The binder covers a surface made mostly of loops, where prolines and aliphatic side chains lie beside a run of acidic residues. This surface belongs to a putative ATP-dependent zinc protease domain-containing protein from Desulfuromonadia.

Target sequence: MKKNKNSLLVDVGWCEWVSFPALKIPAIEAEIINEARQSILYIFDYSTFKEGEDLMISFGVHPIQKTDEVEVYSVVPVTTRRLLNIPDGGREWCYVIETEMRIGSMKKNIELTLVKHDSTLFRLQLAPKTIKSLVRLNPQKSYLTGQILNNYIPSIACNEV

Starting minibinder, 82 residues: GMTEEERDEAKAEIKSIFQELARNEGRGLEKELRRLRRIAKKHPEIKELVELTMIYLRAMASMAARERRRRRRRRRRRRRRR

Predicted structure:
């Protein structure tokens, strides 16, 4: 107990609710994917513009799974671009942002690669590298950090066949 | 049911609701919730989805209020250091 620094980590399952205050996203479900090399936020639309010398990106997210009725738009600076292999076998340049993520009682500035893609179940996929300093992963569990919206959307989250 | 035009109008209204709440940093939540209730009354077939949307809008307002409080605390700490 006294020697186990992992007692300071947050226990998480293979999926969790997280928030991004700077992106105006109070809750979004994340899938933690062991094989992932980047953390990806799937977006449905974006545009870029200059604000002074800064490249800015405006983008939209559907933060609730299985519906597109809620849209959250954010405007943030672009950190860089990254060339990614996309599912259809091509490669695309994707914008990268840095933003604060909150999970359970923990917070950390992370990189998110923004990928325009129509039909992912989880709109947020977290690479282990992004979170390993914060969390102890239990892949047999889910939602260990809390049930931000699950108590209010049980018919959508629980009963999908 | 809803026509395609009615769906587009409802989506545009919902988008406006979220944009207004974000612009106001979470202030005016009850006004925006009334707008959502009017959509559900007009289109009962999407009532469940509108109720989910209202829950999410409340979460946005709560987060925005917490962020406003954090900014005020940071400003007070900076002034006291002088």
């Amino acid at each position: 107990m006294k020697k186990n620094k992992n007692s300071l980590l947050v226990d998480v399952g293979w999926c969790e609710w997280v928030s991004f205050p700077a992106l105006k996203i109070p809750a979004i479900e994340a899938e933690i994917i062991n094989e992932a090399r980047q953390s990806i936020l799937y977006i449905f639309d974006y545009s870029t513009f200059k604000e002074g010398e800064d490249l800015m990106i405006s983008f939209g997210v559907h933060p609730i799974q299985k519906t597109d009725e809620v849209e959250v738009y954010s405007v943030v600076p672009v950190t860089t671009r990254r060339l990614l292999n996309i599912p259809d076998g091509g490669r695309e340049w994707c914008y990268v942002i840095e933003t604060e993520m909150r999970i359970g009682s923990m917070k950390k500035n992370i990189e998110l690669t923004l990928v325009k893609h129509d039909s992912t179940l989880f709109r947020l996929q977290l690479a282990p590298k992004t979170i390993k300093s914060l969390v102890r992963l239990n892949p047999q569990k889910s939602y260990l950090t809390g049930q931000i919206l699950n108590n209010y959307i049980p018919s959508i989250a629980c009963n999908e066949v | 049911g809803m026509t395609e035009e009615e769906r587009d109008e409802a989506k545009a209204e919902i988008k406006s609701i979220f944009q207004e709440l974000a612009r106001n940093e979470g202030r005016g939540l009850e006004k925006e919730l009334r707008r959502l209730r009017r959509i559900a009354k007009k289109h009962p077939e999407i009532k469940e989805l509108v109720e989910l949307t209202m829950i999410y809008l409340r979460a946005m307002a709560s987060m925005a209020a917490r962020e406003r409080r954090r900014r005020r605390r940071r400003r007070r700490r900076r002034r006291r250091r002088r």

All structures here, and all gains, losses and neutral effects, are computed rather than measured. Each variant mutates the template, meaning the best binder so far, which at first is the starting design.

## Variant 1: position 11

Assess whether p.Lys11Tyr damages binding to the target.

Prediction: It does; binding suffers badly. In the template, Lys11 on the binder's first helix forms a salt bridge with target Asp68 and rests against Glu69. With tyrosine, the binder cannot be placed reliably. Losing a positive charge beside this acidic loop is a likely cause.

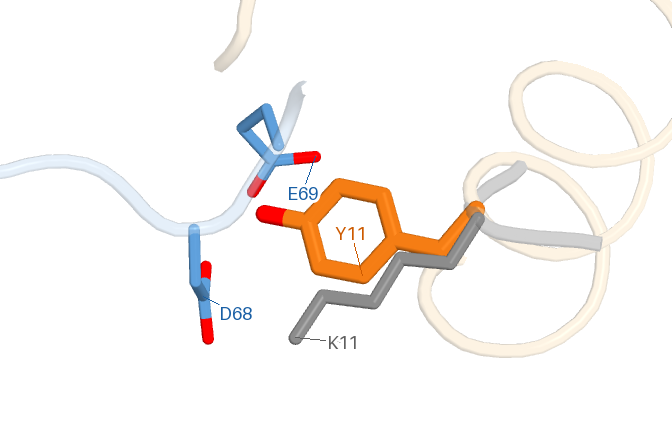
Binder p.Lys11Tyr overlaid on the template's pose near target Asp68 and Glu69, with the old side chain gray, the new one orange and target residues blue. The close-ups each come from a single predicted structure, whose polar contacts are dashed; some don't hold up in repeat predictions, and the text doesn't count them.

## Variant 2: position 53

Say whether p.Thr53Trp raises binding.

Prediction: It doesn't; it lowers it. Thr53, on the binder's third helix, only grazes target Val70. The tryptophan variant has no well-defined docking position, perhaps because there is too little room for an indole ring.

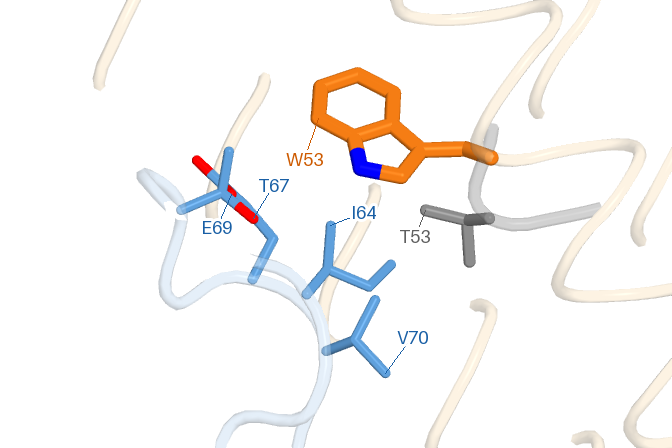
Binder p.Thr53Trp with target Ile64, Thr67, Glu69 and Val70.

## Variant 3: positions 11 and 56

Does p.Lys11His/p.Tyr56Met improve binding to the target?

Prediction: No, it makes binding worse. Binder Tyr56, on the third helix, nestles among target Pro26, Ala27, Pro63, Ile64, Val70 and Leu149, and hydrogen-bonds to the Ala27 backbone. Methionine lacks its ring and hydroxyl, while a mostly neutral histidine is a poor substitute in Lys11's salt bridge. The variant's placement is uncertain, and either mutation could be responsible.

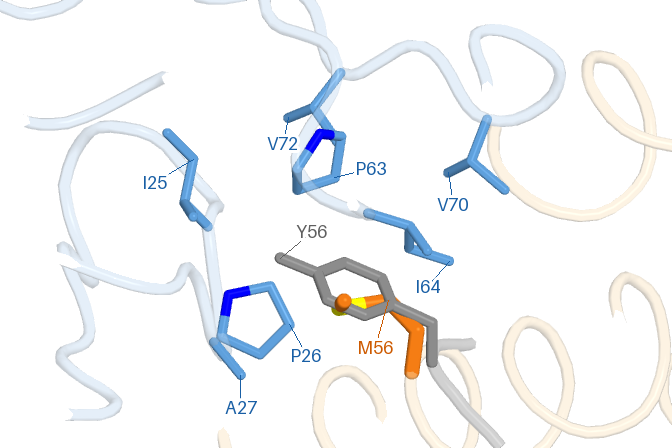
Binder p.Tyr56Met with target residues including Pro26, Ala27, Pro63, Ile64 and Val70.

## Variant 4: positions 11 and 48

Assess whether p.Lys11Asp/p.Glu48Ser damages binding.

Prediction: It does; binding falls sharply. No dependable complex emerges. Binder Glu48 has no lasting target contact to lose, so suspicion falls on Asp11, which would face like charges at target Asp68 and Glu69. The paired mutations leave this unproven.

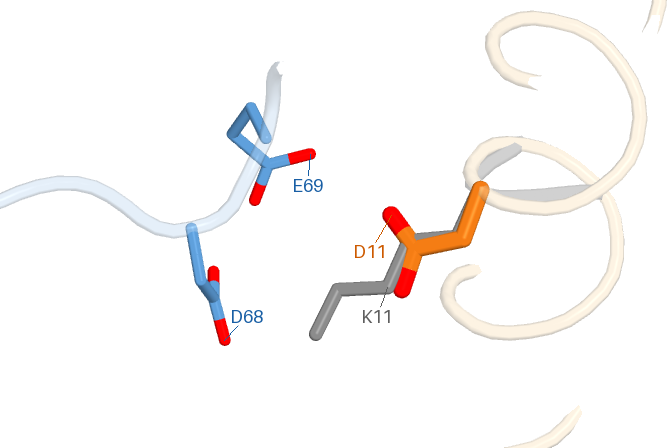
Binder p.Lys11Asp overlaid on the template's pose, beside target Asp68 and Glu69.

## Variant 5: positions 55 and 56

Say whether p.Ile55Asn/p.Tyr56Trp raises binding.

Prediction: It doesn't; it lowers it greatly. Binder Ile55 leans on target Tyr152 in the template, and asparagine offers less nonpolar surface. Tryptophan is bulkier than Tyr56 and lacks its hydroxyl, so it may fit poorly between the target's loops. The variant docks without certainty, and the two effects cannot be separated.

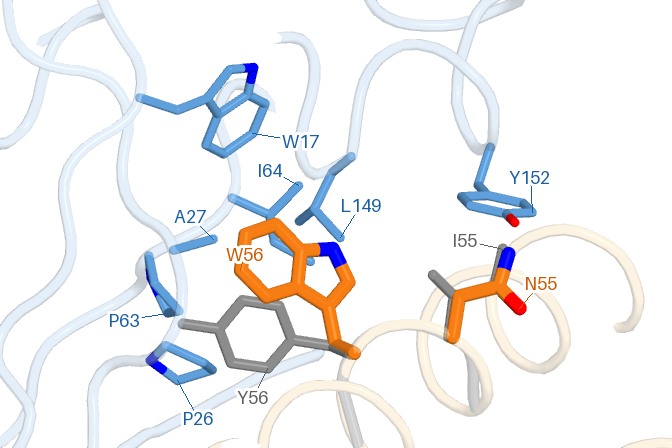
Binder p.Ile55Asn/p.Tyr56Trp overlaid on the template's pose, near target Pro26, Ala27, Ile64, Leu149 and Tyr152.

## Variant 6: positions 56 and 59

Does p.Tyr56Phe/p.Ala59His improve binding to the target?

Prediction: No, it weakens binding. Phenylalanine keeps the ring but cannot offer a side-chain hydrogen bond to target Ala27. Histidine puts a larger, polar group where binder Ala59 meets target Pro26. Either change might explain why no clear binding arrangement is found.

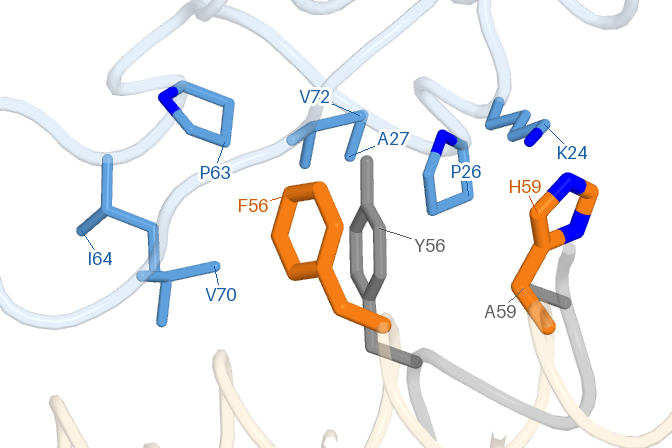
Binder p.Tyr56Phe/p.Ala59His with target residues including Lys24, Pro26, Ala27 and Ile64.

## Variant 7: positions 52 and 56

Assess whether p.Leu52Ile/p.Tyr56Ala damages binding to the target.

Prediction: It does; binding suffers severely. In the template, binder Leu52 lies against target Ile64 and Ile156. Isoleucine changes its branching, while alanine removes nearly all of the Tyr56 side chain. The complex is no longer well defined, plausibly because the ring's space is left empty, although Ile52 may contribute.

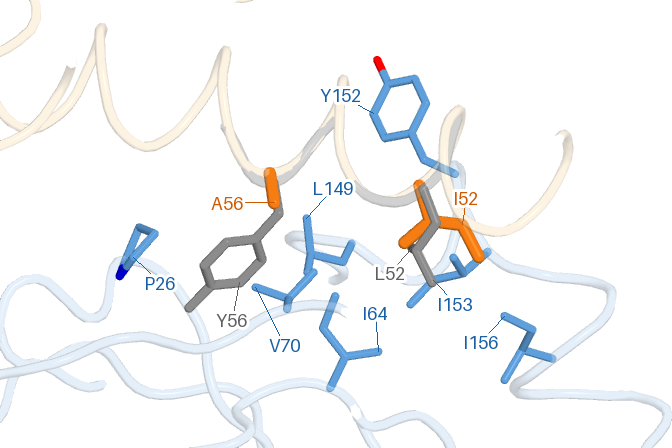
Binder p.Leu52Ile/p.Tyr56Ala overlaid on the template's pose, near target Pro26, Ile64, Val70, Leu149 and Ile156.

## Variant 8: positions 55 and 59

Say whether p.Ile55Asn/p.Ala59Leu raises binding.

Prediction: It does, by a wide margin. Where binder Ala59 reaches only target Pro26, leucine also reaches Ile148 and Leu149. Binder Asn55 gives up the contact with target Tyr152 and just brushes Leu149. Leucine bridging two nonpolar loop surfaces is a reasonable explanation, but neither mutation is tested alone. Both enter the template.

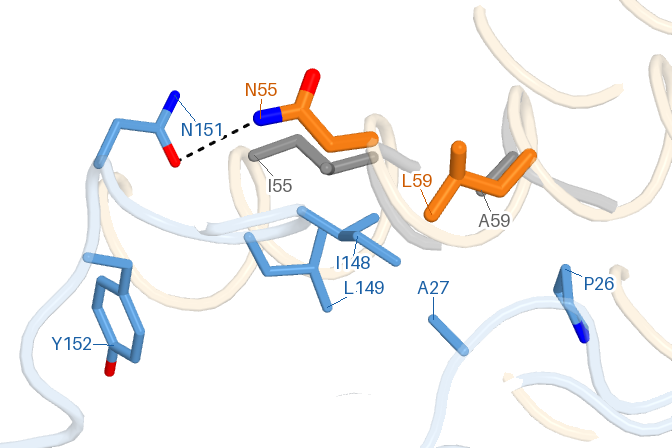
Binder p.Ile55Asn/p.Ala59Leu with target residues including Pro26, Ile148, Leu149 and Tyr152.

## Variant 9: position 63

Does p.Met63Leu improve binding to the target?

Prediction: No, it makes binding worse. Met63, on the binder's third helix, spans target Pro21, Lys24, Ile25 and Pro26. With leucine the binder shifts, and this position meets target Ile64 instead. Binder Leu49 loses target Glu69, binder Leu52 loses target Leu149, and binder Arg70 moves away from target Arg102. The loss may reflect this rearrangement more than leucine's local fit.

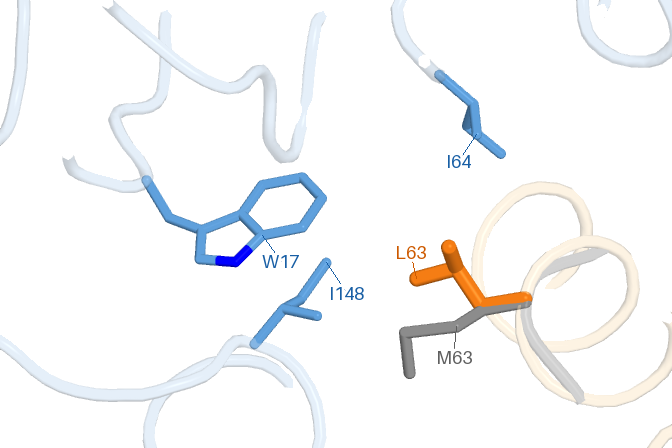
Binder p.Met63Leu, with the template overlaid on the new pose, near target Trp17, Ile64 and Ile148.

## Variant 10: position 52

Assess whether p.Leu52Phe damages binding.

Prediction: It doesn't; binding is about stable. Binder Leu52 now contacts target Ile64, Leu149 and Tyr152. Phenylalanine keeps Ile64 and Leu149, while binder Leu49 loses its contact with target Glu69. This patch seems to tolerate another hydrophobic shape without rewarding it, and the template keeps leucine.

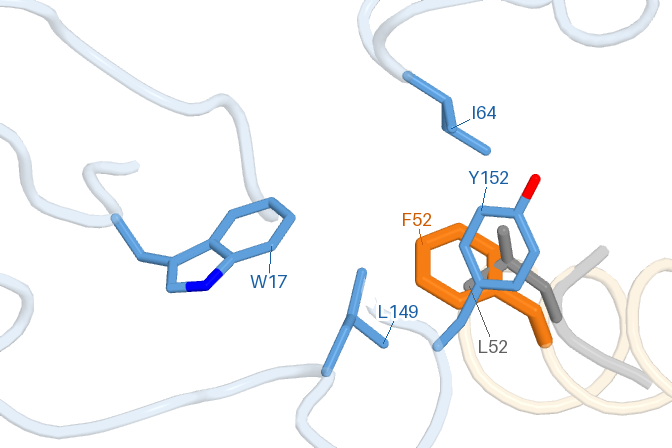
Binder p.Leu52Phe with target Trp17, Ile64, Leu149 and Tyr152.

## Variant 11: position 56

Say whether p.Tyr56Leu raises binding.

Prediction: It doesn't; it lowers it steeply. The binder no longer has a trustworthy position on the target. This mutation isolates Tyr56 and suggests that hydrophobicity alone is insufficient: leucine probably cannot replace the ring's broad packing together with the hydrogen bond to target Ala27.

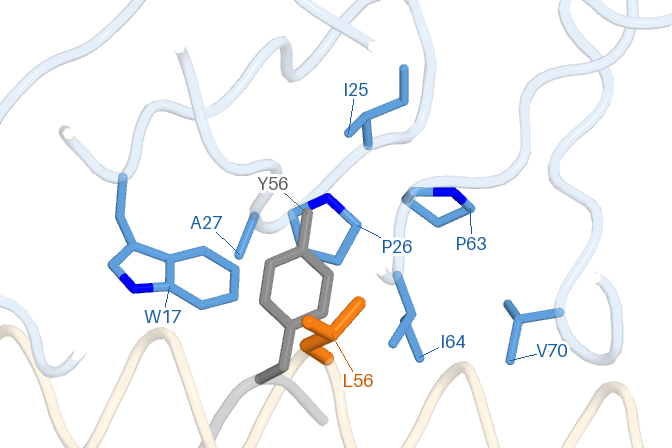
Binder p.Tyr56Leu with target residues including Pro26, Ala27, Pro63, Ile64 and Val70.

## Variant 12: position 67

Does p.Glu67Lys improve binding to the target?

Prediction: No, it makes binding far worse. Glu67, on the binder's third helix, pairs with target Arg102 in the starting design but only skims target Pro21 in the template. Lysine finds no steady partner, and binder Arg70 is no longer near Arg102. These contacts hardly explain so large a loss, though added positive charge near Arg102 may be repulsive.

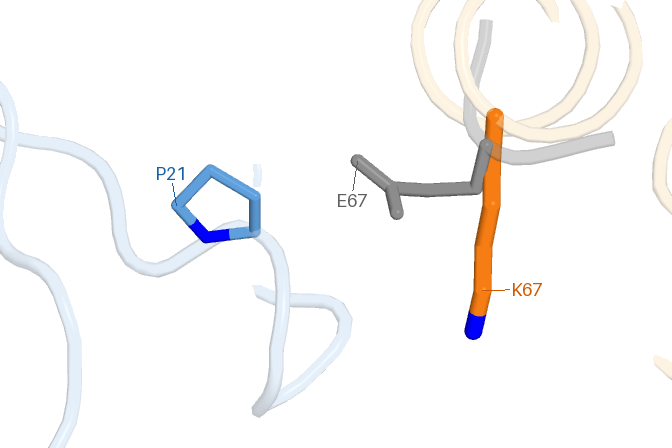
Binder p.Glu67Lys with target Pro21.

## Variant 13: positions 22 and 67

Assess whether p.Ala22Gln/p.Glu67Met damages binding to the target.

Prediction: It doesn't; binding improves. Ala22, on the binder's first helix, has no persistent target contact, whereas the longer glutamine hydrogen-bonds to the backbone of target Glu71 and Tyr73. Binder Met67, like the glutamate, touches target Pro21 only lightly. The new hydrogen bonds may drive the gain, but their share is not isolated. Both mutations join the template.

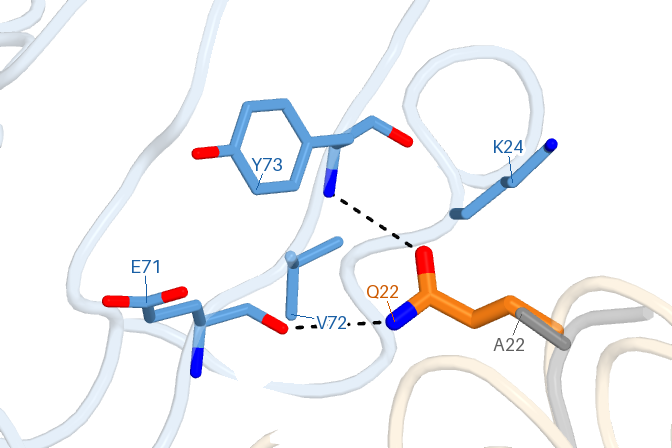
Binder p.Ala22Gln with target Lys24, Glu71, Val72 and Tyr73.

## Variant 14: position 63

Say whether p.Met63Leu raises binding in the template carrying Gln22 and Met67.

Prediction: It does. Binder Leu63 now stays against target Pro21, Lys24 and Pro26, giving up only Ile25, and is carried forward. The contacts alone do not explain the gain. Since the same mutation is unfavorable in variant 9, Gln22, Met67 or both may steady the binder enough for leucine to fit.

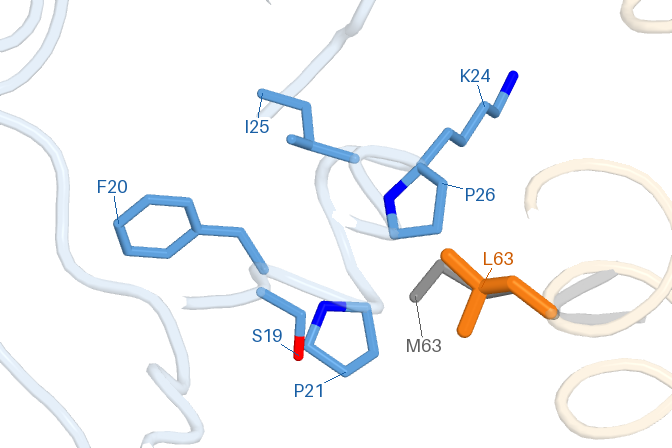
Binder p.Met63Leu with target residues including Pro21, Lys24, Ile25 and Pro26.

## Variant 15: positions 19 and 52

Does p.Gln19Lys/p.Leu52Ile improve binding to the target?

Prediction: No, it's roughly neutral. Gln19, on the binder's first helix, has glancing contacts with target Glu71 and Tyr73 that lysine does not maintain. Binder Ile52 keeps target Ile64 but loses Leu149 and Tyr152. The lost contacts appear to matter little, and the template is unchanged.

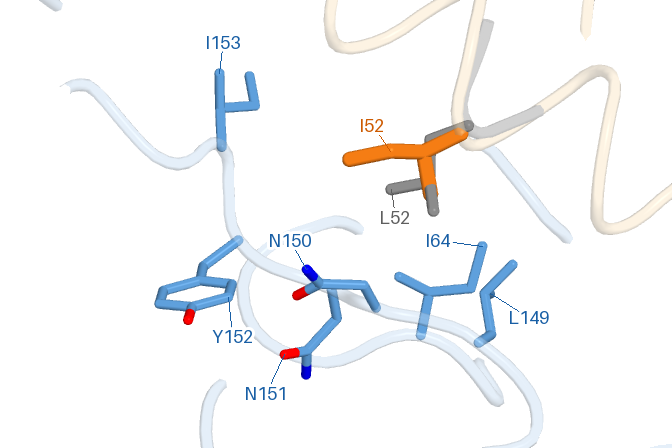
Binder p.Leu52Ile with target residues including Ile64, Leu149 and Tyr152.

## What this target wants from a binder

The best design is variant 14, carrying p.Ala22Gln/p.Ile55Asn/p.Ala59Leu/p.Met63Leu/p.Glu67Met. It is predicted to bind far better than the starting design, with a confidently modelled interface.

Final sequence: GMTEEERDEAKAEIKSIFQELQRNEGRGLEKELRRLRRIAKKHPEIKELVELTMNYLRLMASLAARMRRRRRRRRRRRRRRR

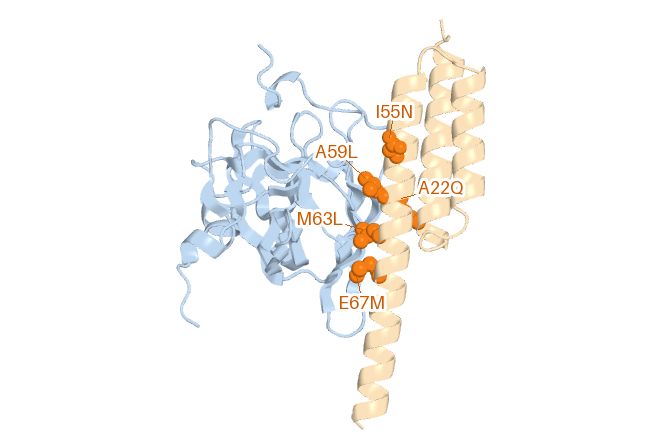
The final complex, with the target pale blue, the binder pale orange and side chains that differ from the start as orange spheres.

The predictions favor a third helix centered on Tyr56, which packs between the target's loops and hydrogen-bonds to the Ala27 backbone. Around it they favor nonpolar side chains: binder Leu59, Met60 and Leu63 all cover target Pro26, although Leu63 helps only in the template with Gln22 and Met67. Binder position 52, against target Ile64, accepts several hydrophobic shapes, and position 55 can be polar alongside Leu59.

On the first helix, the favored design sets Lys11 and Lys15 beside the target's acidic loop, Phe18 against target Val70, and Gln22 within hydrogen-bonding reach of the target backbone. The predictions argue against replacing binder Tyr56, removing or reversing the charge of Lys11, putting tryptophan at position 53, or putting lysine at position 67.